A tyrosine on one strand of the chloroplast 30S ribosomal protein S16 offers a binder a broad aromatic surface, in a site otherwise rich in prolines and positive charges. This protein, from green plants, is our target, and its partner is a 94-residue minibinder.

The target: MGMVRIRLARFGRKNLPFYRIFVADSRSPRDGKHLEVVGHYNPLPGKDGMKRIGVNSDRIKYWLSVGAQPSDTVRRLLNKAGILPAPPVPHMPKKGPNP

The starting binder: DEEFDEYAAANYALAYMAYKYDGEKFLKKLKEVAEEEGIDFSEEKFKKKMERVKKLLSEDDYEILSDFYEEKKEEIENDKEWLREVVRIFKENQ

The predicted pose of the binder on its target:
Amino acid sequence: MGMVRIRLARFGRKNLPFYRIFVADSRSPRDGKHLEVVGHYNPLPGKDGMKRIGVNSDRIKYWLSVGAQPSDTVRRLLNKAGILPAPPVPHMPKKGPNP
Amino acid sequence: DEEFDEYAAANYALAYMAYKYDGEKFLKKLKEVAEEEGIDFSEEKFKKKMERVKKLLSEDDYEILSDFYEEKKEEIENDKEWLREVVRIFKENQ
């Protein structure tokens, strides 16, 4: 098995956003082939009070222990969930009509 | 105060990232797909929707989505099916 990564992806058919945290082989060119779904993320408040960051800590810790590499997005999510230290500040230059 | 269903919320949060990165380019793309779909697209109403998303989006969530958008920018910007979905959601949630 090649290097394993933990990524955030838009879940569902036709790339419809519904964010899932998943484990996949690093050689996979797309988000559709995964080994395990280990969490979810909702960036805005939901109607039913559901936790906005839900993670399976035991499964994530297992994958980390066997060398899985989380993306910067996932590192930030795992930091908010108390599993990893904070990653570097994201680089997204402001452009357009943002105040 | 205002709530979206989770499907609309997920799409609008990502739309806000694209809008913030290059709003002029993003609005042009949305207008193009709205014309293809036969949907009347108001830039003014869309900007108001983005202001609401901005108010709901915490600094932490902004950072998370910024990382995500940076990782997948080319995929997202070229995803015509997603652009159409944003326009359809906007029509339904005027």

All structures and binding effects here come from computation, with no experiment behind them. At the start, the binder's first helix lies against target Tyr19, Pro43 and Leu44, while its fourth presents both nonpolar and acidic side chains. Each variant is built on the best design so far, the incumbent, and compared with it.

E63D+S66Y is predicted to be neutral. The shorter binder Asp63 keeps the salt bridge to target Arg76 and adds one to Lys94, while binder Tyr66 reaches target Met92, where serine had no steady partner. These additions bring no net gain, and the starting design stays.

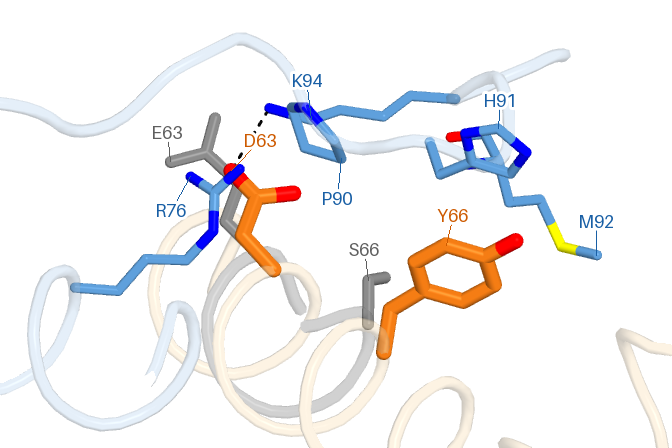
E63D+S66Y near target Arg76, Met92 and Lys94, with old side chains gray, new ones orange and target residues blue. Here and below, any dashes link polar atoms that lie close in one sampled model; only those that persist from model to model count as bonds in the text.

A10M+M17Y gives a poorer predicted binder. Binder Met10 spreads across target Pro17, Phe18, Tyr19 and Asn42 but lacks the alanine's backbone hydrogen bond to that tyrosine. Binder Tyr17 only grazes the target, and a salt bridge to target Arg10 disappears.

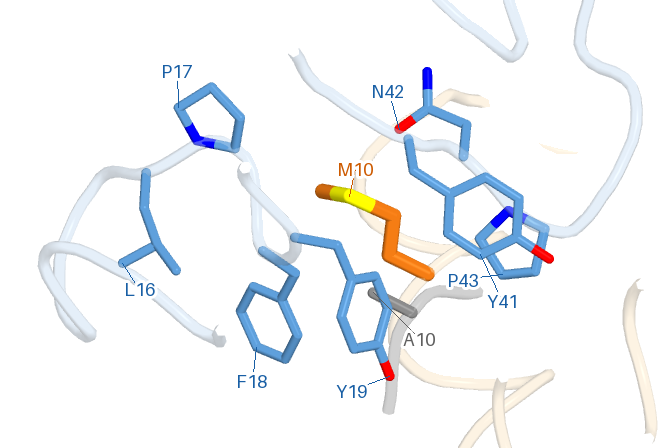
A10M beside target Pro17, Phe18, Tyr19 and Asn42.

F4L+E71D is also predicted to be deleterious. Binder position 4 trades packing on target Leu44 for a backbone hydrogen bond to Lys47. On the fourth helix, Asp71 loses the glutamate's hydrogen bond to target Thr73, perhaps because it is one carbon shorter.

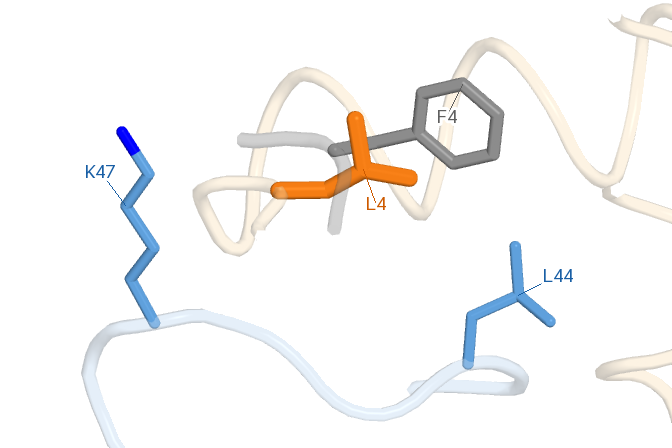
F4L with target Leu44 and Lys47.

L57Q+E71M makes a far poorer predicted binder. It replaces a leucine that rested on target Pro43 and Leu44, along with the glutamate bonded to target Thr73. No reliable arrangement of the complex emerges, and either change could be responsible.

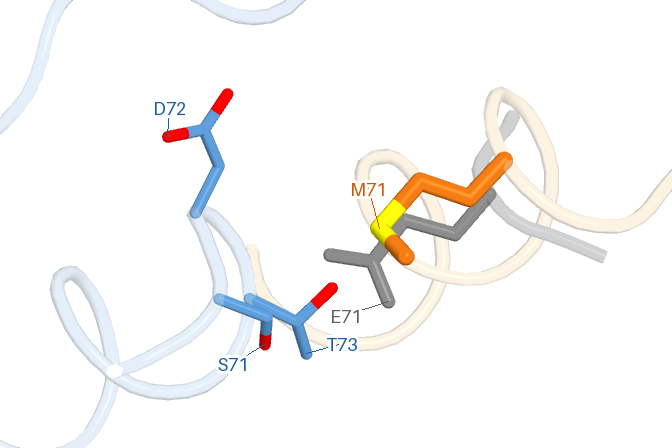
E71M, overlaid on the incumbent's pose, near target Asp72 and Thr73.

D67T is predicted to be strongly beneficial and becomes the incumbent. The aspartate touched target Thr73 and formed a salt bridge with Arg76. Threonine keeps a hydrogen bond to that arginine and packs against both Asp72 and Thr73 of the target, while binder Glu71 gains a bond to the Asp72 backbone. Removing a negative charge beside the target's aspartate plausibly allows a closer fit.

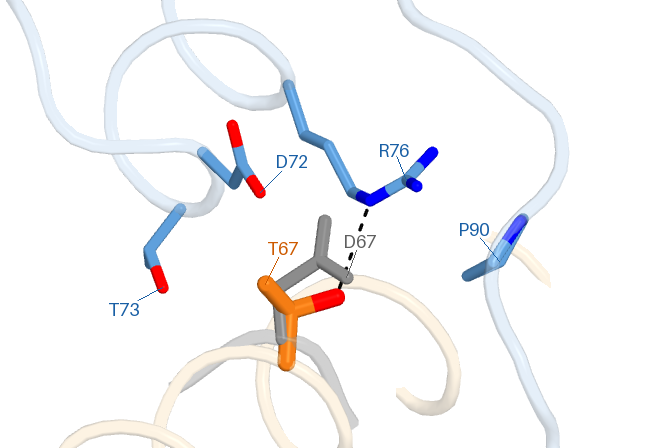
D67T with target Asp72, Thr73 and Arg76.

With D60E+E71H, predicted binding is poorer. Binder Glu60 only brushes target Lys80, on which the aspartate packed. Binder His71 gives up the glutamate's hydrogen bonds to the backbone of target Asp72 and Thr73, so both positions lose their hold.

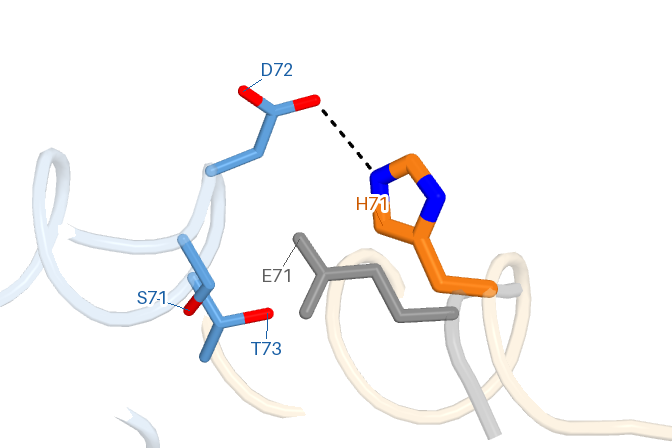
E71H beside target Ser71, Asp72 and Thr73.

E71K alone is predicted to be strongly deleterious, and the complex can no longer be modelled with confidence. A lysine might seem a natural partner for target Asp72, but its side chain cannot accept hydrogen bonds. The glutamate's bonds to the target backbone probably outweigh the repulsion between the two acids.

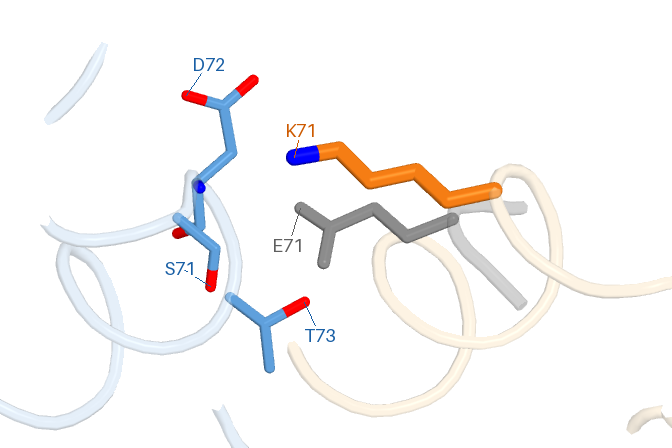
E71K, overlaid on the incumbent's pose, near target Asp72 and Thr73.

E3L+K54A yields a better predicted binder, and both substitutions are carried forward. Binder Leu3 keeps the glutamate's contact with target Lys47 and adds nonpolar packing on Pro45. Binder Ala54 makes a backbone hydrogen bond to target Lys95, where the lysine had no steady contact, and binder Tyr16 and Lys20 gain bonds to the same C-terminal tail. Shedding a positive charge near this lysine-rich tail may help, though the substitutions are not tested separately.

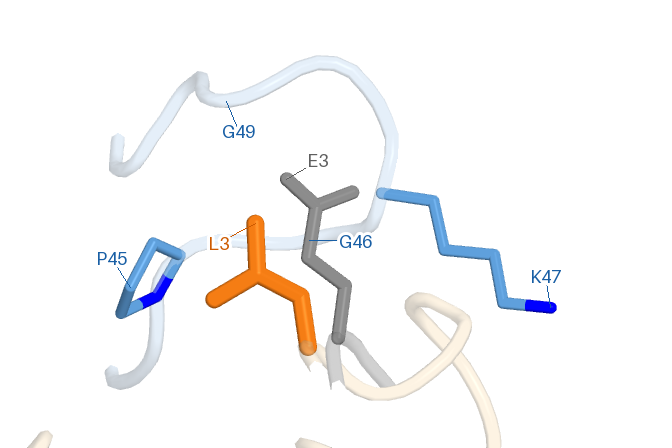
E3L with target Pro45 and Lys47.

The predicted effect of K20L+F68A is severely deleterious. Binder Lys20 lay along target Pro93, Asn98 and Pro99 and hydrogen-bonded to the tail's backbone, whereas leucine retains only Pro93. Binder Ala68 still meets target Thr73 but cannot replace the ring that covered Leu8, Arg10 and Tyr19. Two separate patches are weakened at once.

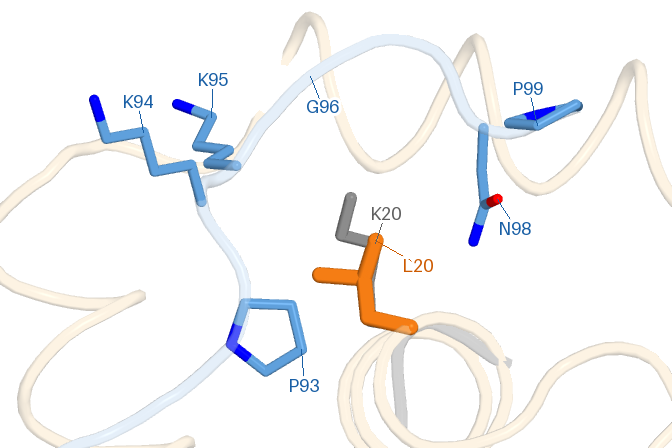
K20L along the target tail, including Pro93, Lys94, Asn98 and Pro99.

S42D is a poorer predicted binder. Neither side chain in this binder loop has a steady target contact. Some interactions with target Asn98 and Pro99 fade, but the contacts do not reveal why.

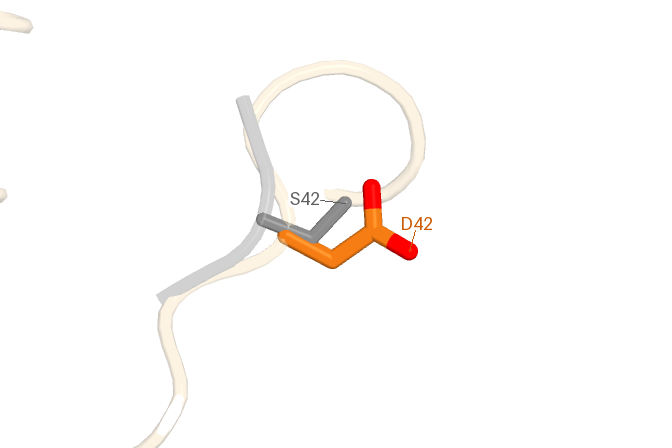
S42D, with no target residue close enough to draw.

A13E+E63L is predicted to be deleterious. Binder Glu13 keeps the alanine's packing on target Pro43 and Leu44 and gains a hydrogen bond to target Tyr19, although binder Ala10 loses its own. Binder Leu63 shifts from target Met92 to Pro90 and, being uncharged, forfeits the salt bridge to Arg76.

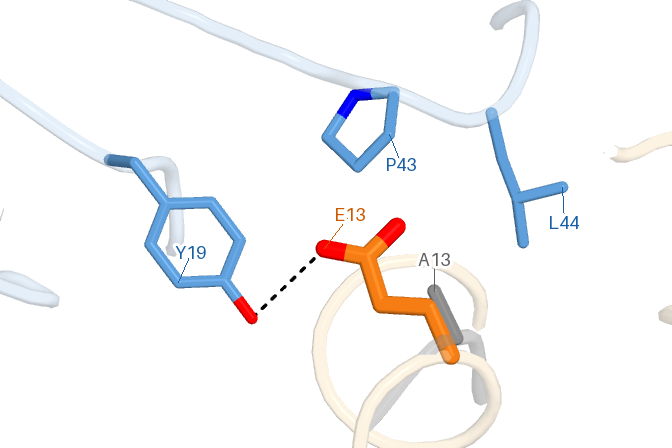
A13E with target Tyr19, Pro43 and Leu44.

K20M+E63S likewise produces a poorer predicted binder. Binder Met20 bonds to the tail through its backbone but lacks the lysine's packing on target Pro93, Asn98 and Pro99. Binder Ser63 hydrogen-bonds to target Arg76, without the glutamate's charge or its contact with Met92.

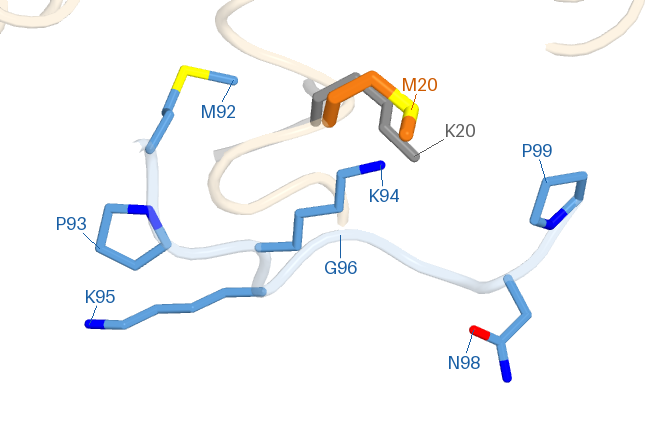
K20M along the target tail from Met92 to Pro99.

A9W+D22A is predicted to be beneficial and takes over as incumbent. On the binder's first helix, Ala9 touched only target Leu44, while tryptophan spans Pro43, Leu44 and Pro45. A broad aromatic face suits proline rings, making this a plausible source of the gain, even as binder Leu3 loses its contacts. Binder position 22 has no steady partner before or after, but an indirect contribution remains possible.

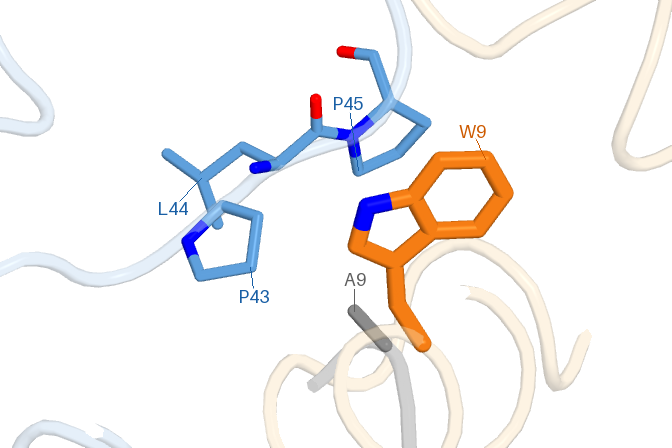
A9W against target Pro43, Leu44 and Pro45.

For E63K+S66R, the prediction is a far poorer binder, with no dependable pose. Both original binder residues touched target Met92, and the glutamate paired with Arg76. Two new positive charges near that arginine and target Lys80 would be expected to repel them.

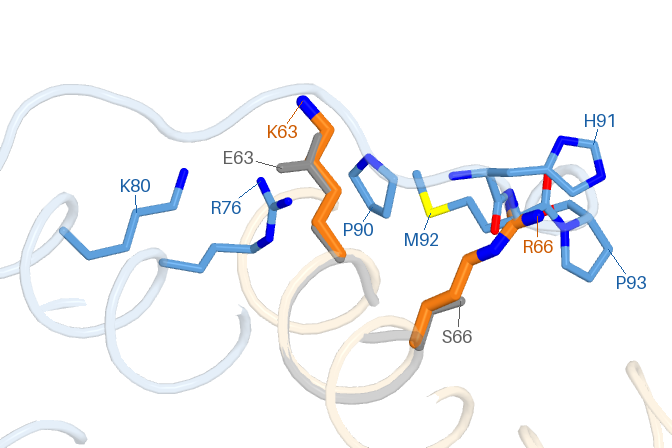
E63K+S66R, overlaid on the incumbent's pose, near target Arg76, Lys80 and Met92.

E63D by itself is predicted to be deleterious. The aspartate scarcely reaches target Arg76 and loses Met92. It was tolerated alongside S66Y in the starting design, but in this setting the glutamate's extra length seems to matter.

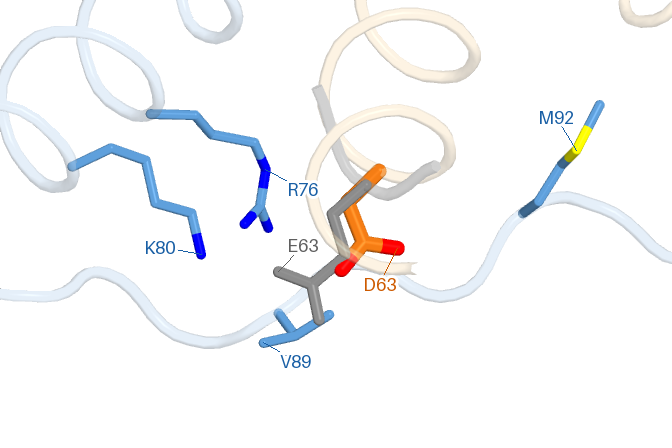
E63D with target Arg76, Lys80 and Met92.

S66I makes a poorer predicted binder. Isoleucine packs on target Met92 as serine did, but binder Tyr62 loses its contact with that methionine. The branched side chain may crowd its neighbor.

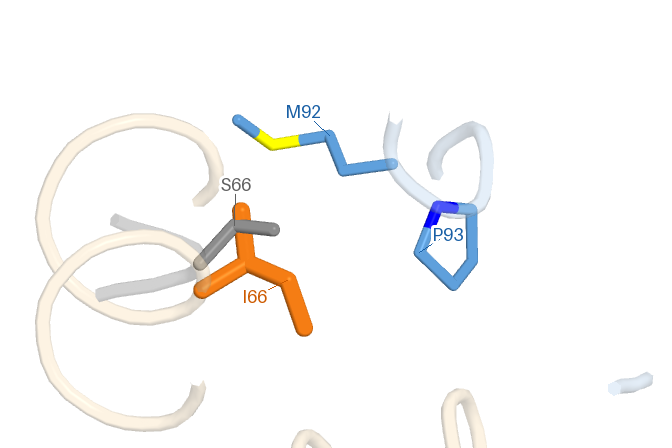
S66I beside target Met92 and Pro93.

W9D+D79N is predicted to be highly deleterious. Binder Asp9 retains only Leu44 of the three target loop residues that tryptophan covered. Binder Asn79, lacking a charge, loses the salt bridge to target Arg10. Either loss could contribute.

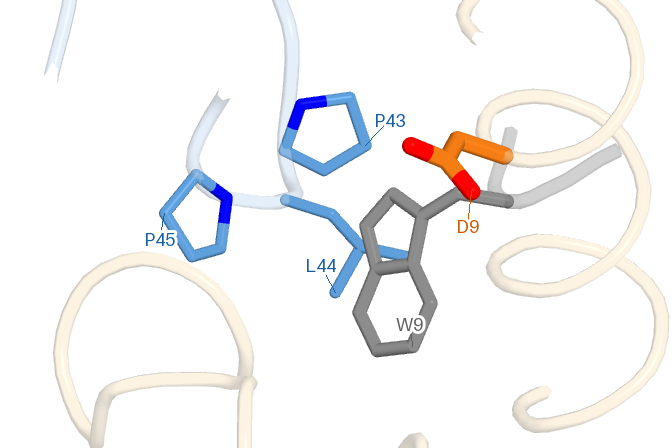
W9D with target Pro43, Leu44 and Pro45.

N11S results in a poorer predicted binder. Binder Asn11 packed against target Phe18, which the shorter serine does not steadily reach. Binder Ala10 also leaves that ring and two contacts with target Arg10 vanish, suggesting a wider shift.

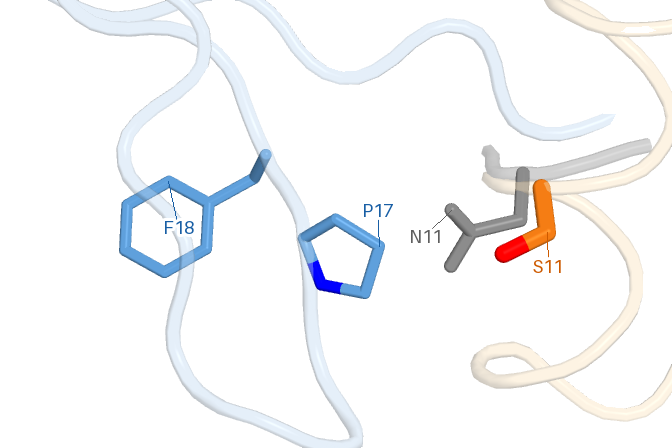
N11S near target Pro17 and Phe18.

The best design overall carries E3L+A9W+D22A+K54A+D67T and is a far better predicted binder than the start, with a confidently modelled interface.

Its sequence: DELFDEYAWANYALAYMAYKYAGEKFLKKLKEVAEEEGIDFSEEKFKKKMERVAKLLSEDDYEILSTFYEEKKEEIENDKEWLREVVRIFKENQ

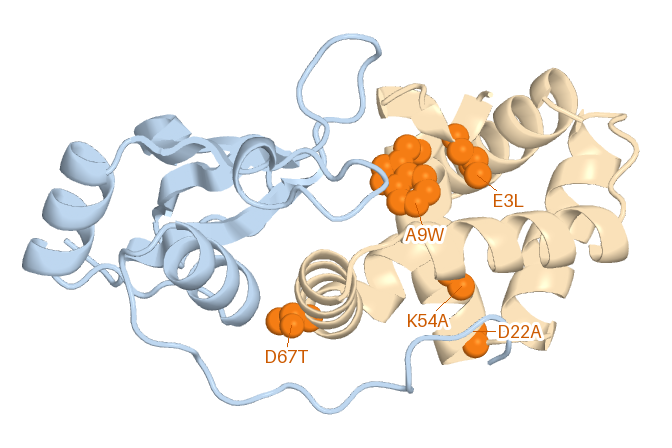
The final complex, with the target pale blue, the binder pale orange and side chains that differ from the start as orange spheres.

The predictions favor a precisely fitted fourth helix. The clearest evidence from single substitutions supports a small, uncharged threonine at binder position 67 and a hydrogen-bond-accepting glutamate at 71, both against target Asp72 and Thr73. Binder Glu63 supplies the charge and length to meet target Arg76, beside a small Ser66, while Asn11 on the first helix rests on target Phe18.

Paired substitutions suggest, less firmly, a large aromatic at binder position 9 for the target's Pro43–Pro45 loop, and Phe68 to cover target Leu8, Arg10 and Tyr19. They also point to binder Lys20 and Ala54 for holding the tail's backbone, and to Asp60 and Asp79 as partners for target Lys80 and Arg10.

The changes to avoid, on these predictions, are positive charge along the binder's 63–71 face, shortened side chains that no longer reach their partners, and extra bulk that costs an existing contact.